Student: The target is a CarD-like/TRCF RNAP-interacting domain-containing protein, or one domain of it: MYTVGSKVIHPLHGMGTVEKVEEKTILGQMSKFACISFQNDRLKIMVNLEQRNSMIRPLVEASEIDRVMDHMRNCEGNLPTKSSERYNINLKKIKSCDIYQLAEVVRDLTGLSRQKKLSPKEQQMLKQSRKMLSVEFSYVTNRDEEEMEALVDATCRNEETEVLIATA

The starting nanobody, numbered sequentially along its chain: QVQLQESGGGLVQPGGSLRLSCAASGDVDSIELLGWYRQSPGKQRELVATIDSDGDTDHVYSVKGRFTISRENAKNAWYLQMNSLKPEDTGVYYCHAAGMAIPGSWGQGTQVTVSS

Folding the sequences together gives this model.
Amino acid sequence: MYTVGSKVIHPLHGMGTVEKVEEKTILGQMSKFACISFQNDRLKIMVNLEQRNSMIRPLVEASEIDRVMDHMRNCEGNLPTKSSERYNINLKKIKSCDIYQLAEVVRDLTGLSRQKKLSPKEQQMLKQSRKMLSVEFSYVTNRDEEEMEALVDATCRNEETEVLIATA
Amino acid sequence: QVQLQESGGGLVQPGGSLRLSCAASGDVDSIELLGWYRQSPGKQRELVATIDSDGDTDHVYSVKGRFTISRENAKNAWYLQMNSLKPEDTGVYYCHAAGMAIPGSWGQGTQVTVSS
């Protein structure tokens, strides 16, 4: 599944690149590992490719972006009134490493920000979550990051937007 | 912002033990993932172990069973217990904090040298 040059997403470190894949023996068992680098913070990690790993995911397929945007447009969420409870709920969604749950965080916080002031922590969470979506969409579509951020914002306002990737 | 300071490095013989500490100040409650990294001479900085805000840990293959990451909430401190040290464990050890409400932050590093 992962090959040298593949991009991956870590929920807190962002987009990384598989730099090599190698086999190592652990406790007498052969396993395949990816060495992944993240330009942010100049990090490297080794990930066991033969275990289910909720720590990283592949990039969304370009054909799925419109579905993610539809989910963000149509999903209904009820956030608690207390900001600390909202933060914890949204953090769990982000840590799930699921792009649909990340999209829900962006939609819900964007919507709430128009009704009341977000806490400083929620403001930063929204800023980083929006950036993570926009960077991934930008890479997958080969479009400008600012264009993708604008598209995400328009979708959160439930405005009509162009279909980003047409099916054949 | 979060500031991190490592301590506890030093010179130790093969088979020995060290305990590294990472003290955090600032917006510590926003740290969602704390990691220990090391940089061996002539190599890039690489992950050793992580602990998340739920207490779940992960360790790289080469240190599994020998190193243990842990957290002491009352002191805003994280630790790396390093047992059965080998010369290949030699390097500068850094802690790194990440979260959705803070930018990523590094400590200054602490030297660990394992030699006879």

Tutor: Every structure and every effect on binding here is predicted rather than measured.

Student: What does A98Y + A101G do in the first trial?

Tutor: It is computed to be strongly unfavorable. In CDR3, A98 grazes target H13, while A101 rests against target Y87 and K121. The variant has no reliable pose to inspect. Tyrosine adds bulk, and glycine removes a methyl group and loosens the loop, so either could be responsible.

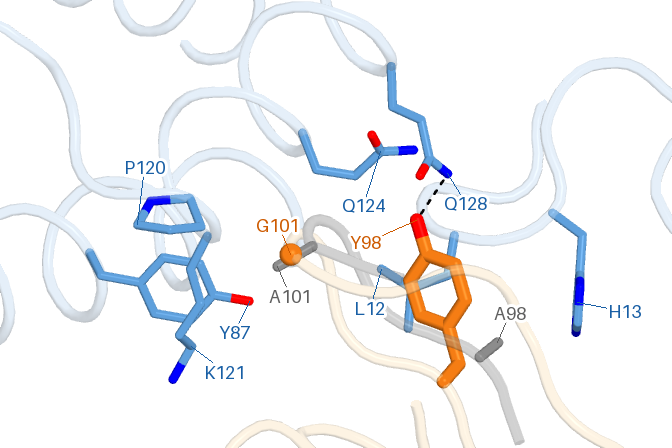
A98Y + A101G near target H13, Y87 and K121, with old side chains gray, new ones orange and target residues blue. Throughout, dashed lines are the polar contacts of just the one model drawn; the text counts only contacts that most of the models share.

Student: What about D54E + G104K?

Tutor: The computed effect is neutral. In CDR2, residue 54 gives up a faint contact with target K95. In CDR3, lysine replaces a glycine that skims target D41, lies against target H13 and hydrogen-bonds to the L12 and H13 backbone. Losses may offset that: binder Y61 leaves target K24, M100 leaves target M132, and binder R45 approaches the like-charged target R42.

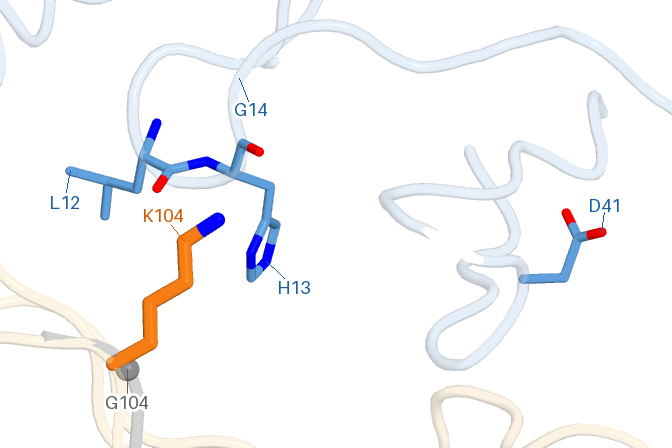
G104K near target L12, H13 and D41.

Student: And S30Y + A98Y?

Tutor: This pair is computed to make little difference. S30 in CDR1 trades its hydrogen bond to target K121 for ring contacts with K121 and Y87. Y98 meets target L12 and hydrogen-bonds to its backbone. Since tyrosine can fit at 98, suspicion in the first trial shifts toward A101G, unless Y30 compensates here.

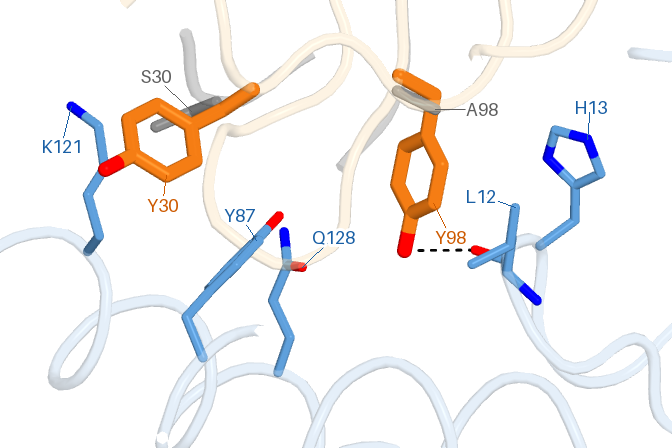
S30Y + A98Y near target L12, Y87 and K121.

Student: How does G99V + P103Q fare?

Tutor: It is computed to be unfavorable. Both original CDR3 residues only brush target Q128, and the variant cannot be placed with confidence. Contacts explain little, but glycine and proline have distinctive backbone preferences and may shape this loop.

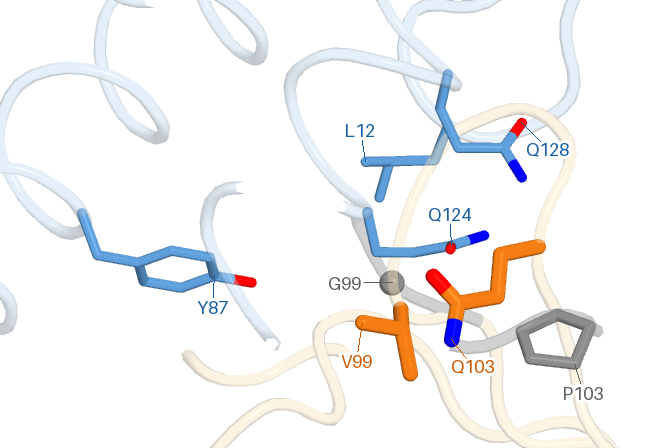
G99V + P103Q near target Y87, Q124 and Q128.

Student: What happens with A98G + G104R?

Tutor: Again the computed effect is unfavorable. The original residues lightly touch target H13 and D41, respectively. Arginine could in principle pair with that aspartate, but no dependable pose emerges and the cause stays open.

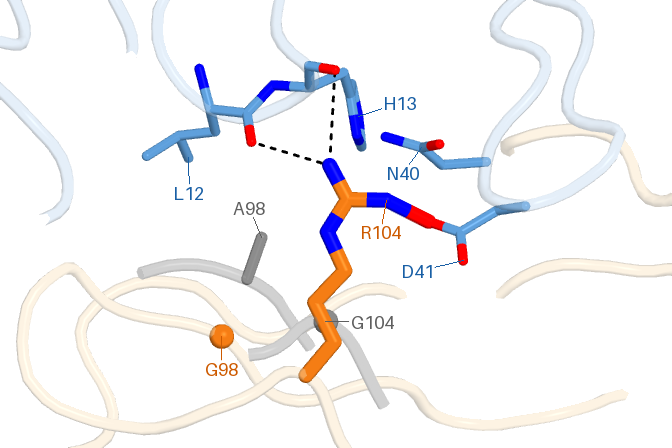
A98G + G104R near target H13 and D41.

Student: Does E32Q + M100L matter?

Tutor: Yes, it is computed to be strongly unfavorable. E32 in CDR1 lies against target L91. M100 in CDR3 nestles among target L12, L91, I94, Q128 and M132, with its backbone hydrogen-bonded to Q128. The new pose is uncertain. Branched leucine may fit this largely hydrophobic pocket less well than flexible methionine, though the lost charge at 32 could also count.

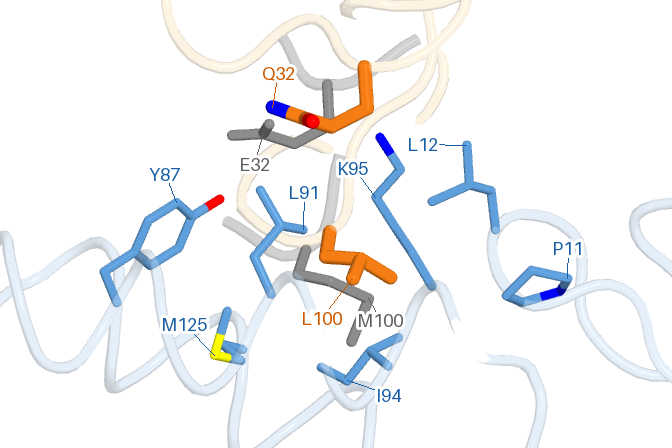
E32Q + M100L near target L12, L91, I94 and M125.

Student: What comes of E32D + G104K?

Tutor: This is computed to be strongly favorable and becomes the baseline. The shorter D32 keeps the contact with target L91 and adds packing and a hydrogen bond to target Y87. K104 forms a salt bridge with target D41 and hydrogen-bonds to the H13 backbone. Binder Y37 and R45 gain hydrogen bonds to target H13 and K44, while D27 and S30 let go of target K121 and M100 leaves M132. G104K brought no gain alongside D54E, which points toward D32 without proving it.

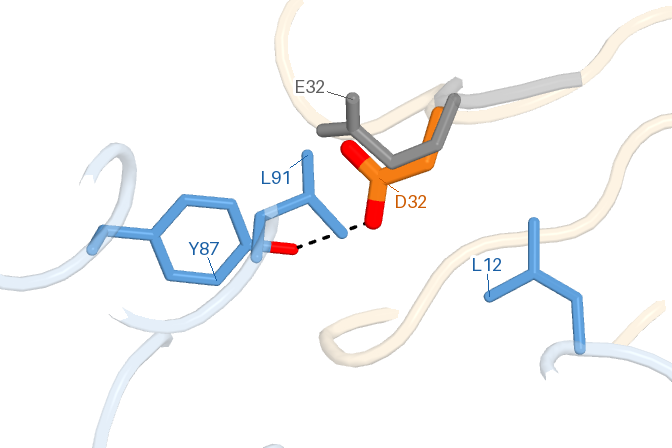
E32D near target L12, Y87 and L91.

Student: From that baseline, what does G99P + M100Y do?

Tutor: The pair is computed to be strongly unfavorable. Y100 still touches target L12, I94, M125 and Q128, but the backbone hydrogen bonds from binder 99 and 100 to Q128, and from 100 to M125, disappear. K104 also loses its bond to target H13. A rigid proline or a bulky ring may shift the loop out of register.

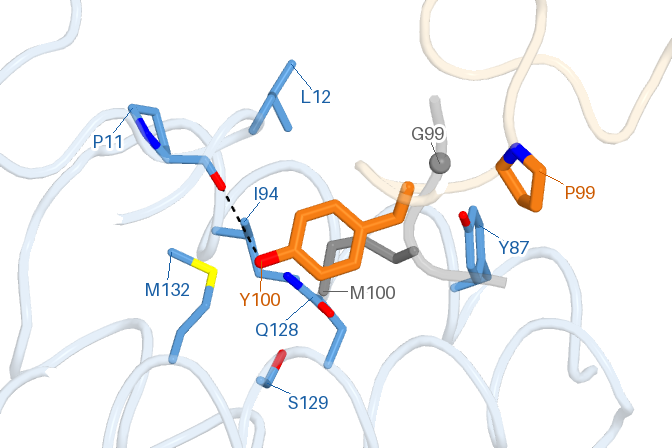
G99P + M100Y near target L12, I94 and Q128.

Student: And D32E + I102D?

Tutor: Strongly unfavorable is the computed verdict, with no trustworthy pose. The change removes the aspartate that bonds to target Y87 and puts a charge in place of an isoleucine grazing target Q128. It fits a preference for D32, but I102D may contribute too.

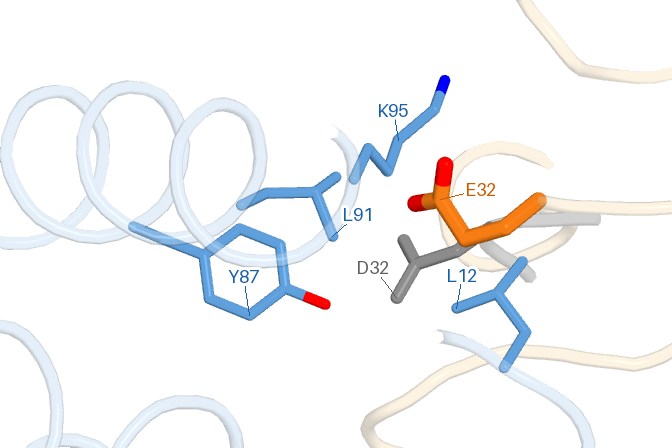
D32E near target Y87, L91 and K95.

Student: What about D58L + K104G?

Tutor: It is computed to be favorable, and both changes enter the baseline. In CDR2, D58 hardly reaches target M55, whereas leucine settles against it, a sensible hydrophobic pairing. Restoring G104 gives up the D41 salt bridge and the H13 bond. Binder Y37, R45 and G99 lose hydrogen bonds too, but H96 regains target L43 and M100 regains M132. The lysine's polar contacts appear dispensable, at least with L58 present.

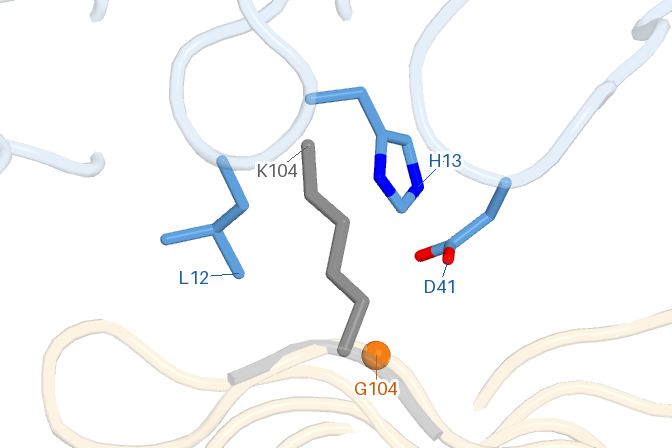
K104G near target L12, H13 and D41.

Student: How does D29Y + L58M compare?

Tutor: It is computed to be about even, so the baseline stays. Residue 29 in CDR1 bonds to target K121 through its backbone, which tyrosine can also do. M58 leaves target M55 and only skims Q51 and N53, while binder Y61 picks up target Q51. The M55 contact is apparently not essential.

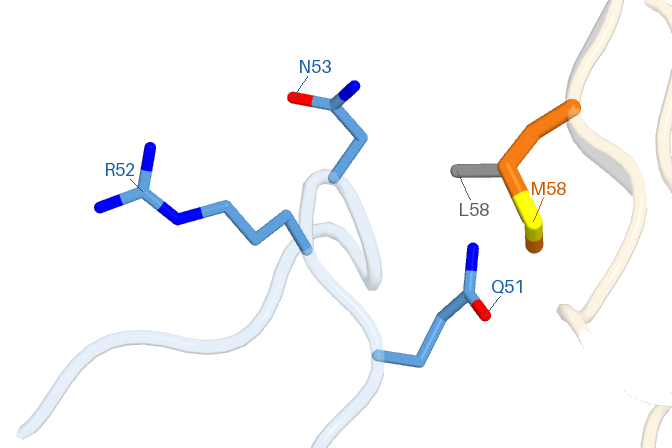
L58M near target Q51, R52 and N53, with the old binder laid onto the new pose.

Student: What is the effect of D52Y + A101W?

Tutor: It is computed to be strongly unfavorable, and the pose becomes unreliable. D52 in CDR2 forms a salt bridge with target K95, which tyrosine cannot replace. A101 sits against target K121, where tryptophan may lack room. Either could be costly.

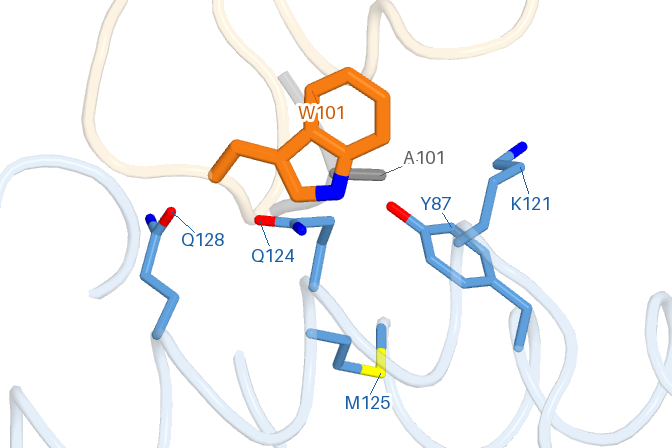
A101W near target Y87, K121 and Q124, with the variant laid onto the earlier design's pose.

Student: And L58I + M100S?

Tutor: Together they are computed to be strongly unfavorable. I58 has no lasting target contact. Of methionine's partners, target L12, I94, M125, Q128 and M132, serine keeps only M125, although binder G99 regains its bond to Q128. The vacated pocket is the likelier cause, since the previous loss of M55 contact was tolerated.

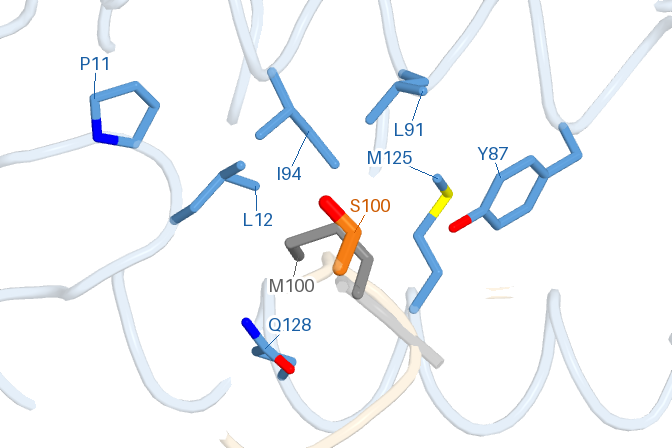
M100S near target L12, I94, M125 and Q128.

Student: What does L33F + L58F give?

Tutor: A large unfavorable shift is computed. F33 in CDR1 keeps leucine's contact with target L12 and also reaches M55, while F58 moves from M55 to target Q51 and N53. Binder H96 loses target L43, and M100 loses M132. The rings find partners but may nudge CDR3 out of its seat.

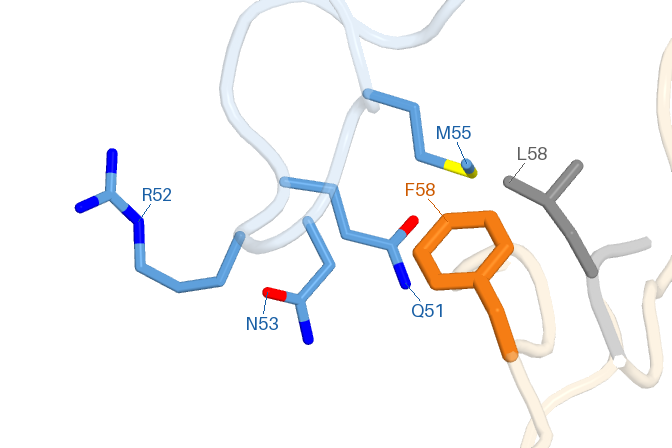
L58F near target Q51, N53 and M55.

Student: How about M100T + G104N?

Tutor: That is computed to be strongly unfavorable, with no convincing placement. Threonine is short and polar, probably a poor filler for the pocket between target L12, I94 and M132. Asparagine replaces the glycine beside target D41, and its share is unknown.

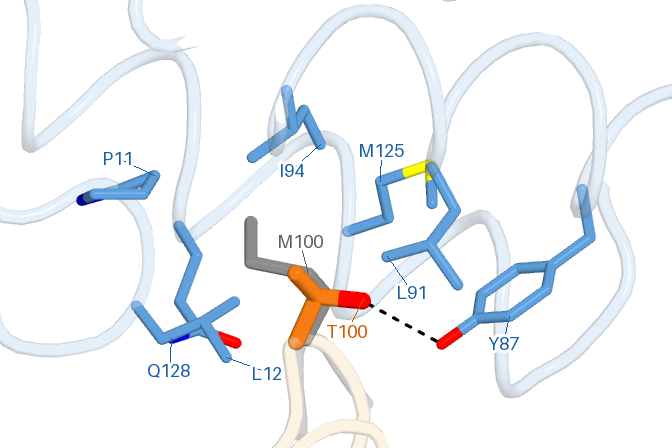
M100T near target L12, I94 and M125.

Student: And M100Y + A101E?

Tutor: The computed result is strongly unfavorable here too. Glutamate might seem suited to target K121, which A101 touches, but no settled pose supports that pairing. Both trials containing Y100 fare badly, suggesting the pocket prefers a slender chain, although neither isolates it.

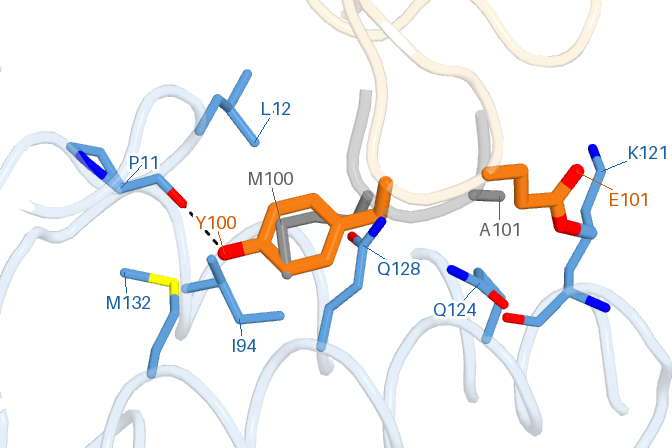
M100Y + A101E near target L12, I94, K121 and M132.

Student: What happens with D52E + G99S?

Tutor: It is computed to be unfavorable. E52 preserves the salt bridge with target K95 and adds packing against it. Serine, replacing a glycine with no stable contact, just brushes target Y87, and binder H96 loses target L43. These contacts hardly explain the drop. Every trial replacing G99 is unfavorable, so the loop may need its flexibility.

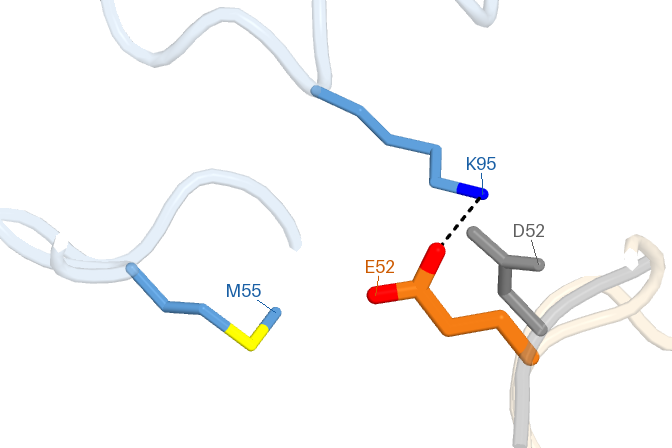
D52E near target M55 and K95.

Student: What about D32Y + G104Y?

Tutor: This is computed to be strongly unfavorable, and the pose is unresolved. One ring replaces the aspartate fitted against target Y87 and L91, and the other replaces the glycine near target D41. Crowding at either site is plausible.

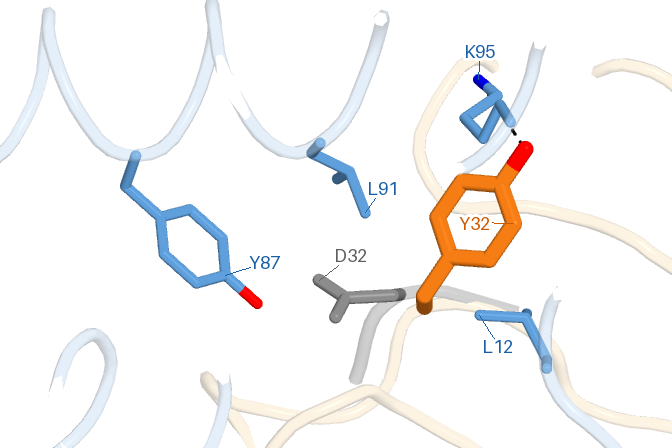
D32Y near target Y87, L91 and K95.

Student: Which design is best overall?

Tutor: The baseline carrying E32D + D58L, with G104 restored. It is computed to be strongly favorable relative to the start, with a confidently predicted interface: QVQLQESGGGLVQPGGSLRLSCAASGDVDSIDLLGWYRQSPGKQRELVATIDSDGDTLHVYSVKGRFTISRENAKNAWYLQMNSLKPEDTGVYYCHAAGMAIPGSWGQGTQVTVSS

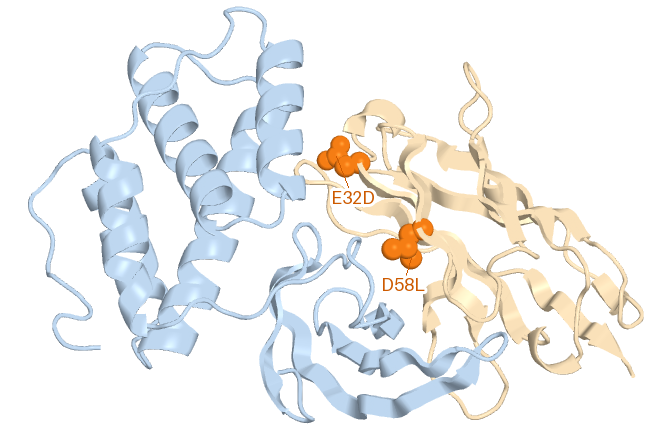
The final complex, with the target pale blue, the binder pale orange and side chains that differ from the start as orange spheres.

Student: So what does this target want from a binder?

Tutor: The predictions favor a long, flexible, hydrophobic methionine at binder 100, among target L12, I94, M125, Q128 and M132. They favor a short aspartate at 32 against target Y87 and L91, and leucine at 58 beside target M55, with methionine tolerated there. The best design also keeps D52 facing target K95 and D54 facing K92 and K95, with L33 against target L12 and a small A101 against K121. Binder Y37, H96 and W106 gather around target L43, and L47 covers target I45.

The predictions argue against replacing M100 or G99, and against bulky rings at 32, 33, 52, 58 or 101. Because the changes come in pairs, these preferences are inferences, and extra contacts alone do not ensure better predicted binding.